# Reshaping a minibinder for a Folsomia candida PHR domain-containing protein

Target, a PHR domain-containing protein from Folsomia candida (possibly a single domain of it): MNNGILKLKDKERTFSRGTVKKDAFRGFGGVTHRIRMKVNRRIGLTRLGFLGPHEANGYYEVTIVIETVPDWRIVLDHKKIGVYAKKGEMFYIEFDGVFTLEANKYYSIGFMLNGPKTGVLELKNWRSVIQVEDNSTVFYFLLGSRQLAELKYVLLDK

Starting binder: LLKHYSGVVSKKNQEVIRNAIRKLLGITDEMEIDAAAEFFMTWLLQDMSESQVRKLSGDELVEHLKDYIKDQQ

Here is the predicted structure of the unmutated complex.
Amino acid sequence: MNNGILKLKDKERTFSRGTVKKDAFRGFGGVTHRIRMKVNRRIGLTRLGFLGPHEANGYYEVTIVIETVPDWRIVLDHKKIGVYAKKGEMFYIEFDGVFTLEANKYYSIGFMLNGPKTGVLELKNWRSVIQVEDNSTVFYFLLGSRQLAELKYVLLDK
Amino acid sequence: LLKHYSGVVSKKNQEVIRNAIRKLLGITDEMEIDAAAEFFMTWLLQDMSESQVRKLSGDELVEHLKDYIKDQQ
């Protein structure tokens, strides 16, 4: 990826997947949790945002695996990324540059958060979640989930 | 198709899980069924080892799926 990451912060957009469920927490360690999604435009992911520790400041060893669906080809694999997070605050995993998601192609975003229990998202339904950002960018998630609260990204096509 | 769990849950038992998801959750789209099955397997493996899961019958897996559904409510 290029060295323009610092300038991308001025163009960075945030997709939020929902609201934090009050007084609820869960562990996301020990196994990889996979969320299947697509987006209707070509984008570059810059950061993945996770809900942080529930009871106290904590340290996480994070693994991120991104795969194509349905052939399950690994297109990104970052293991054992150390992150310190404050109680009740989100934490982010930053990519080296941007990670490109092609338009209308399904990906699996996998994460394992080895560390203390985190806050969780409010789960309104089991069904696919369609959320629109700025009227022209549409994110499709196959089911609701309790983590991966934010995707930070840039648009790549004109 | 649960590629990441093929060595843990037999092809037969994966279909048992998929059919139970169709019945219990009313999901008909095949990609959504696969995603739900994957969420269930992730939940199960946080508490059980792969060897423990391999020993479960299809009926036992369905009972665990019902527990998972209750936990999500």

All structures and binding effects described here were computed, not measured.

## Helix 2 and its flanking contacts

The first mutant was Ala36→Pro/Leu45→Val, in binder helix 2, where the original residues grazed target Leu143 and Val31, respectively. Computed binding fell sharply, and no reliable complex emerged. Proline interrupts helical hydrogen bonding and valine is a poor helix former, so the helix itself may have suffered.

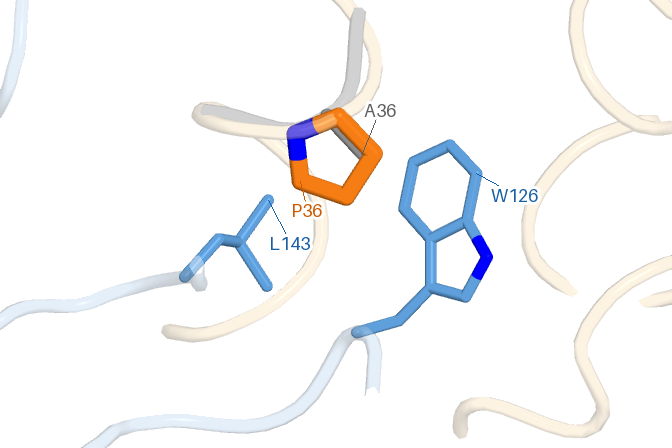
Ala36→Pro overlaid on the earlier pose near target Trp126 and Leu143, with the old side chain gray, the new one orange and the target blue. Each close-up shows one of several predicted models, with close polar atoms joined by dashes; the discussion ignores those that don't recur across predictions.

In Leu25→Phe/Glu38→Asn, the helix 1 leucine had rested on target Trp126, while the helix 2 glutamate had lain against target Arg34 and formed a salt bridge with Arg36. The pair was strongly disfavored by the calculation, leaving the binder's placement uncertain. Losing an acid beside two arginines was a plausible cause.

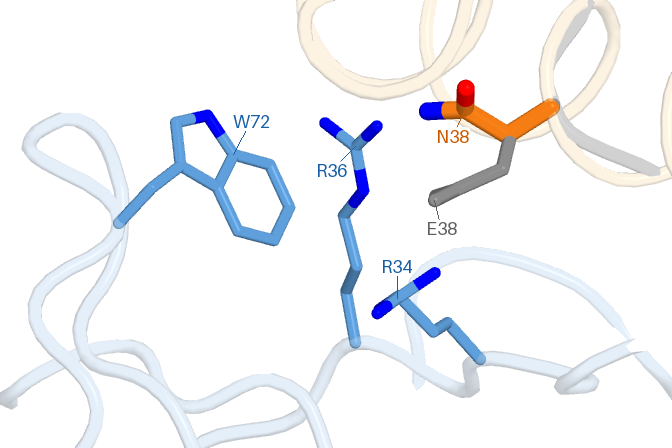
Glu38→Asn overlaid on the earlier pose, with target Arg34, Arg36 and Trp72.

Glu32→Ala/Thr42→Ala trimmed two helix 2 residues, one hydrogen-bonded to target Ser128, the other touching target Val31 and His33. The result was a large predicted loss. With no dependable structure, neither mutation could be singled out.

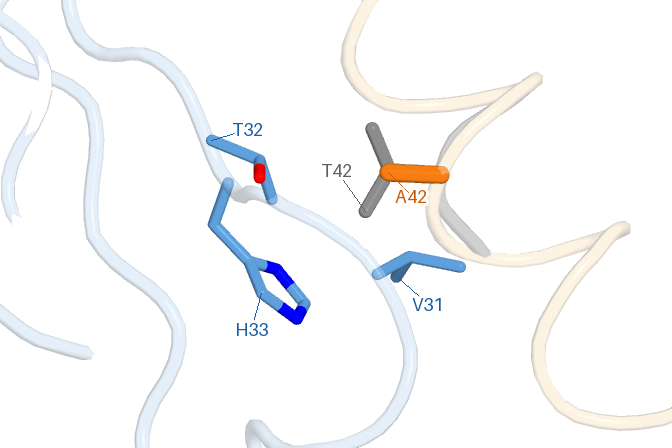
Thr42→Ala overlaid on the earlier pose beside target Val31, Thr32 and His33.

Next came Tyr5→Phe/Met31→Ala/Glu32→Leu/Gln72→Asn. Binder Tyr5 had brushed target Thr32, Met31 had covered target Tyr106 and Leu142, and Glu32 had bonded to target Ser128. Gln72, in helix 4, had touched target Trp126 and made a backbone hydrogen bond to Arg146. The combination was computed to be highly unfavorable and gave no credible pose, perhaps partly because alanine could not replace methionine's hydrophobic reach.

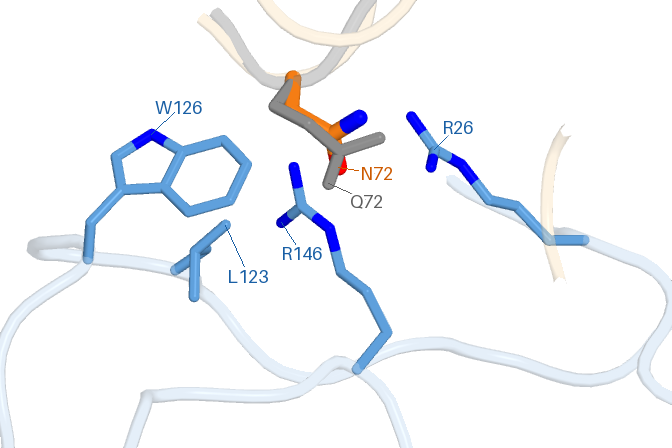
Gln72→Asn overlaid on the earlier pose among target Arg26, Trp126 and Arg146.

Ile27→Lys/Gln72→Glu changed a loop residue with no lasting target contact, plus the same glutamine beside target Trp126 and Arg146. Computed binding went up, and this mutant became the working design. Binder Glu72 kept the old contacts and added salt bridges to target Arg26 and Arg146. Binder Lys27 hydrogen-bonded to the target Trp126 backbone, and Met31 reached target Arg36. A negative charge between two arginines offered the likeliest explanation, although it was not tested alone.

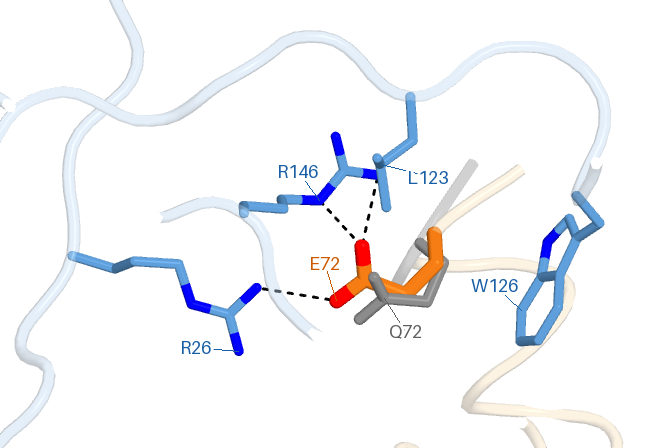
Gln72→Glu with target Arg26, Trp126 and Arg146.

Ala35→Leu/Ala36→Leu enlarged two helix 2 alanines, the first nestled against target Leu142, the second skimming target Trp126 and Leu143. This was predicted to diminish binding greatly, and no trustworthy complex formed. The surface was hydrophobic but probably too close to admit both leucines.

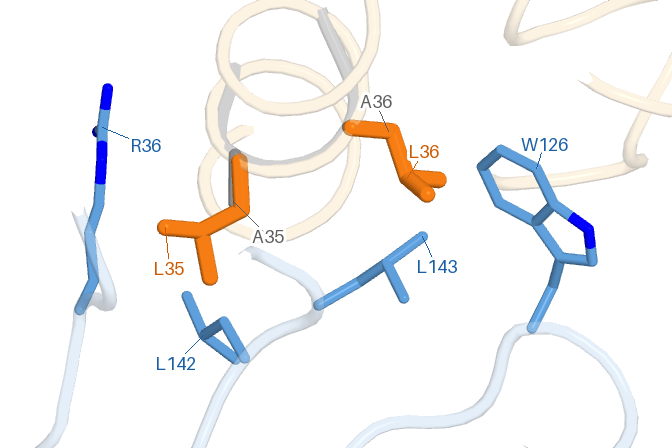
Ala35→Leu/Ala36→Leu overlaid on the earlier pose near target Trp126, Leu142 and Leu143.

## The target's arginines and the nearby strand

Glu38→Gln/Glu72→Leu neutralized the binder acids paired with target Arg36 and with target Arg26 and Arg146. Computed binding dropped steeply, with no convincing pose. Glutamine preserves glutamate's shape and leucine suits a helix, so the missing charges were the natural suspects.

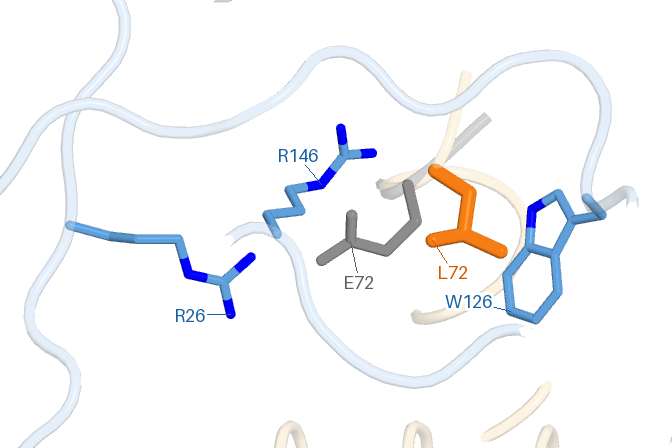
Glu72→Leu overlaid on the earlier pose, with target Arg26, Trp126 and Arg146.

Leu1→Ile/Tyr5→Arg altered the binder's N-terminal loop, where the leucine had no stable contact and the tyrosine just reached target Thr32. The calculation disfavored it. Binder Ile1 grazed target Arg36, which Met31 no longer touched, and binder Arg5 sat near target Arg34, suggesting repulsion between like charges.

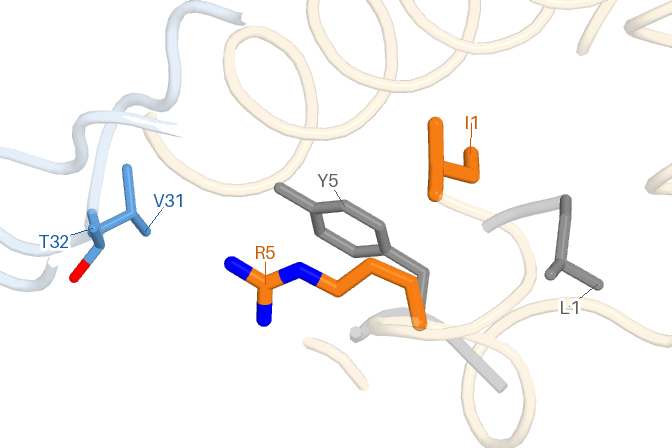
Tyr5→Arg and Leu1→Ile, with target Val31 and Thr32.

Arg18→Tyr/Thr42→Ala combined a helix 1 position lacking steady target contact with the threonine that lay on target His33. It brought a predicted gain and became the working design. Tyr18 still made no contact, and Ala42 stayed on target His33. Binder Glu32 regained its bond to target Ser128, while Asp34 (through a salt bridge) and Ala35 took over from Met31 at target Arg36. Helix 2 may have settled differently, but the mutated residues' own contacts did not explain the gain. Thr42→Ala had also appeared in a heavily disfavored pair, showing how little a combined result says about one mutation.

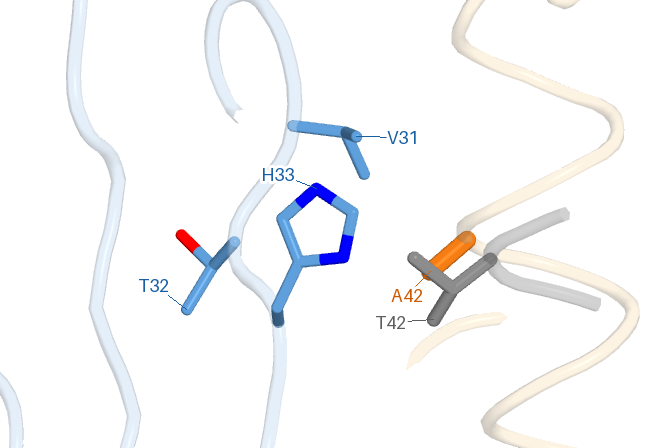
Thr42→Ala beside target Val31, Thr32 and His33.

## The Leu143–Arg146 loop and the far end of helix 2

Lys3→Arg/Phe39→Glu/Ala42→Val/Glu72→Tyr involved binder residues touching, in order, target Trp72, Leu143 and Gly144, His33, and the Arg26/Arg146 pair. It was computed to be unfavorable. Yet Arg3 stayed on target Trp72, Glu39 added a bond to the target Ser145 backbone, and Val42 reached target Val31. Tyr72 spread over target Trp126, Leu143 and Arg146 and bonded to the Gly144 backbone. These additions apparently could not offset the loss of both salt bridges at binder position 72 and of binder Gln46's contacts with target Gly29 and His33.

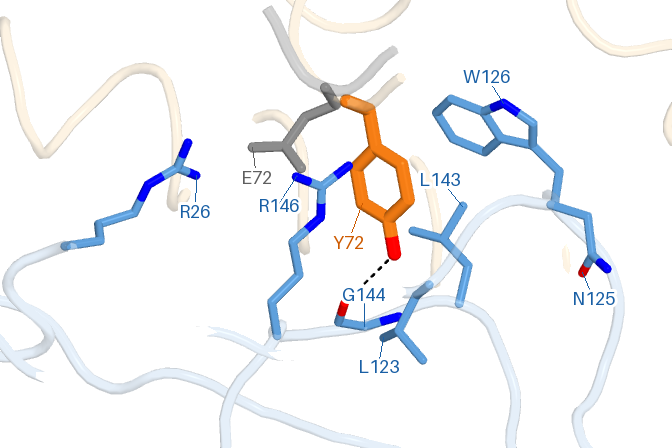
Glu72→Tyr among target Arg26, Trp126, Leu143, Gly144 and Arg146.

Asp34→Glu/Phe39→Tyr lengthened the acid paired with target Arg36 and added a hydroxyl to the ring on target Leu143 and Gly144. Computed binding was essentially unchanged, and the pair was not kept. Glu34 held its salt bridge, and Tyr39 extended to target Leu123, Trp126, Ser145 and Arg146. Among other shifts, binder Glu72 lost its bridge to target Arg26, so gains and losses may have canceled.

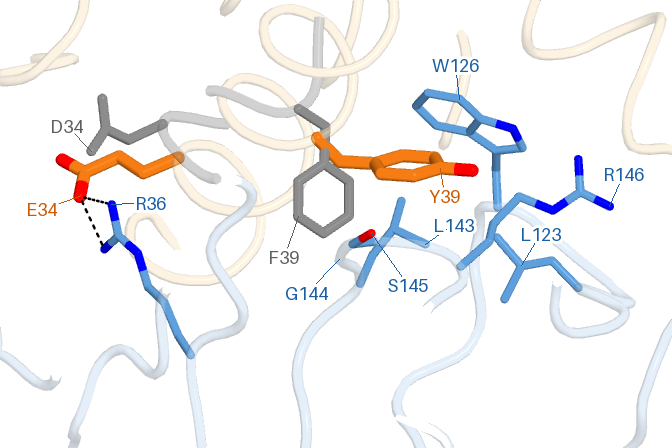
Phe39→Tyr and Asp34→Glu, with target Arg36, Trp126 and Leu143 through Arg146.

Glu38→Lys/Gln46→Met reversed the charge facing target Arg34 and Arg36 and replaced a helix 2 amide that bonded to target Arg26 and the Gly27 and Gly29 backbones. A large predicted loss followed, without a reliable pose. Lysine probably repelled the arginines, and methionine could not supply the amide's hydrogen bonds.

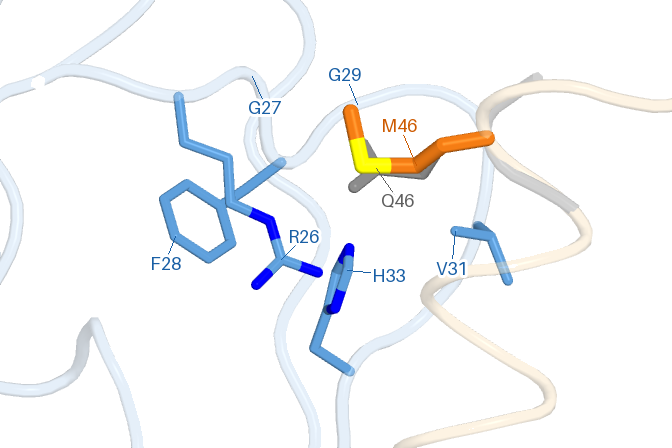
Gln46→Met overlaid on the earlier pose near target Arg26, Gly27, Gly29 and His33.

Asp34→Glu/Phe39→Tyr/Ser51→Glu/Tyr68→Phe revisited the residues facing target Arg36 and Leu143, adding a helix 3 serine without target contact and a helix 4 tyrosine on target Trp126. This set was predicted to boost binding and became the working design. Glu34 and Phe68 kept their partners, Tyr39 added target Ser145, and Glu51 touched nothing steadily. Binder Met31, Leu45 and Asp71 gained target Arg36, Val31 and Arg26, respectively, while Lys27 and Glu32 lost their hydrogen bonds and Ala35 left target Arg36.

Because the first two mutations had been neutral together, the gain seemed to need Glu51, Phe68 or both. Extra negative charge might suit this arginine-rich surface, or a less polar ring might suit the tryptophan.

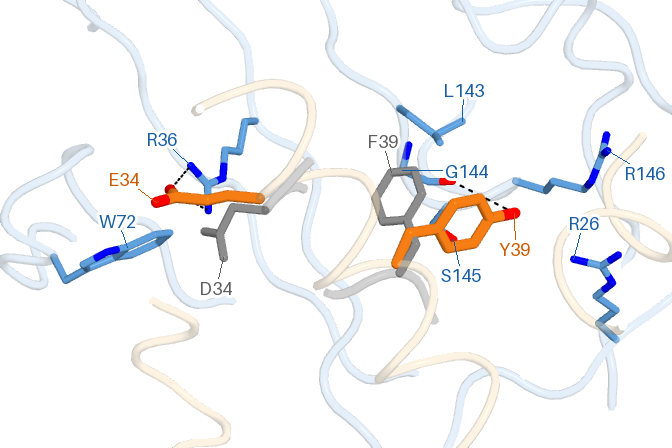
Phe39→Tyr and Asp34→Glu, with target Arg26, Arg36, Leu143, Gly144 and Ser145.

## Around Trp126, Trp72 and Leu142

Lys23→Glu/Lys27→Leu/Asp29→Glu/Ala42→Thr changed three binder residues then lacking steady contacts, in helix 1 and the following loop, and the alanine on target His33. Predicted binding held level, so the working design stood. Leu27 settled on target Trp126 and Arg127, and Thr42 added target Val31. However, binder Leu45 left that valine, Gln46 left target His33 and Asp71 lost its salt bridge, suggesting an even trade.

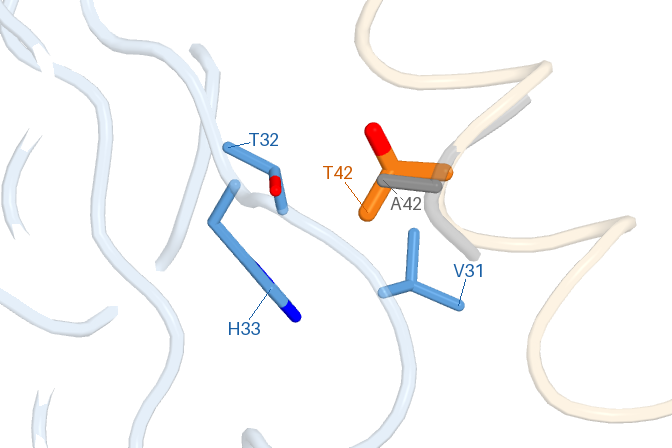
Ala42→Thr next to target Val31, Thr32 and His33.

In Lys3→Val/Glu38→Trp/Ile69→Leu/Gln73→Met, the lysine had touched target Trp72 and the glutamate had bridged to target Arg36. The isoleucine had lightly met target Trp126, on which the terminal glutamine rested. Computed binding went down. Val3 and Met73 kept their partners, Leu69 lost contact, and Trp38 lay against target Arg34 and Trp72. The bulky ring forfeited the salt bridge and may have displaced binder His4 from target Trp72 and Met31 from target Arg36 and Val69.

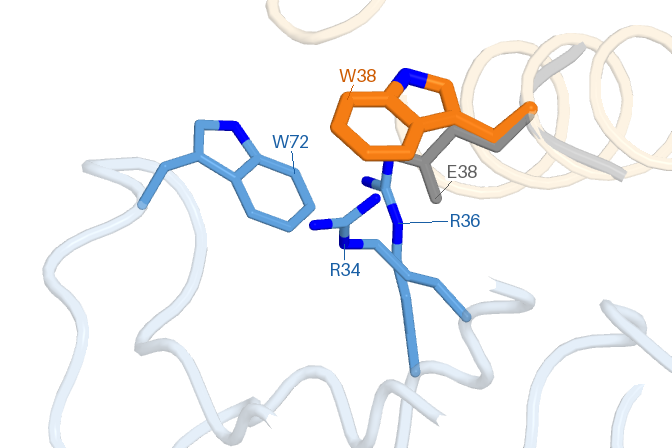
Glu38→Trp among target Arg34, Arg36 and Trp72.

Tyr5→Val/Glu34→Thr/Ala35→Arg/Phe68→Tyr replaced binder residues that, in turn, brushed target Thr32, bridged to Arg36, and lay on Leu142 and Trp126. It was computed to be very unfavorable, and no dependable complex resulted. Removing an acid while inserting a large cation near target Arg36 probably caused both repulsion and crowding.

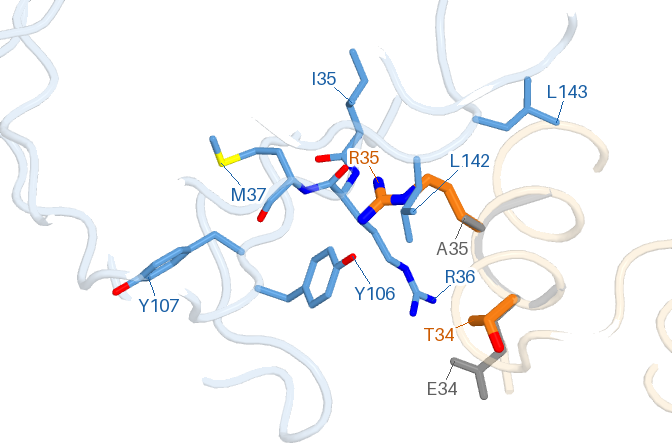
Ala35→Arg and Glu34→Thr overlaid on the earlier pose near target Arg36, Tyr106 and Leu142.

Ala35→Ser/Gln73→Asn made modest changes to residues resting on target Leu142 and Trp126, respectively. The calculation found no real difference, and neither was retained. Ser35 still fitted against the leucine, consistent with a site that accepts small side chains, while Asn73 only skimmed the tryptophan.

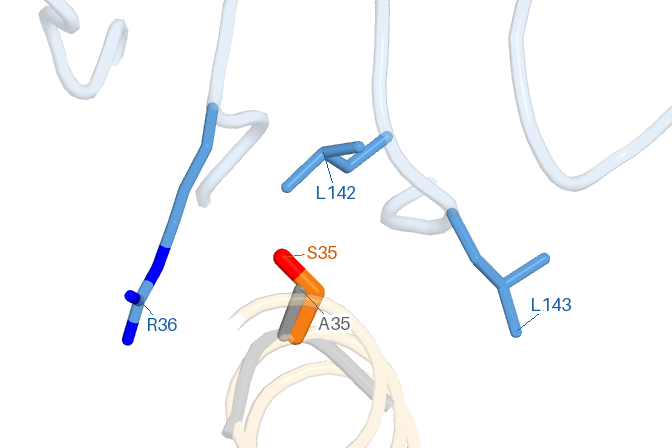
Ala35→Ser with target Arg36, Leu142 and Leu143.

## The complex as a whole

The best design carried Arg18→Tyr/Ile27→Lys/Asp34→Glu/Phe39→Tyr/Thr42→Ala/Ser51→Glu/Tyr68→Phe/Gln72→Glu. Its interface was modelled with confidence, and its predicted binding far exceeded that of the starting binder.

Final binder: LLKHYSGVVSKKNQEVIYNAIRKLLGKTDEMEIEAAAEYFMAWLLQDMSEEQVRKLSGDELVEHLKDFIKDEQ

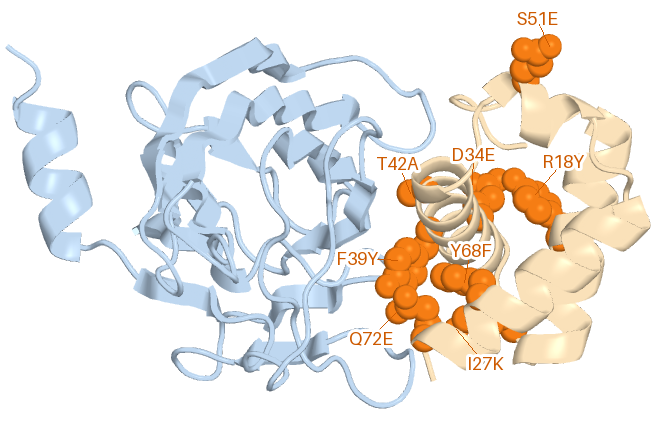
The final complex, with the target pale blue, the binder pale orange and the mutated side chains as orange spheres.

The predictions favored acids opposite the target's arginines: binder Glu34 and Glu38 at target Arg36, Asp71 at target Arg26, and Glu72 between target Arg26 and Arg146. Every mutant that replaced Glu38 or Glu72 was disfavored, although each carried other mutations too.

Nonpolar contacts completed the modelled interface, with binder Met31 on target Val69, Tyr106 and Leu142, an aromatic ring at binder position 39 along target Leu143 to Ser145, Leu45 on target Val31, and Leu25 and Phe68 on target Trp126. Binder position 35 suited alanine or serine, and position 42 accepted alanine or threonine. The favored designs also retained the polar binder residues His4, bonded to target Arg34 and Glu67, and Gln46, bonded to the target Gly29 backbone.

The calculations argued against positive charge near target Arg34 and Arg36, bulk at binder position 35, proline within helix 2, and giving up salt bridges for broader packing.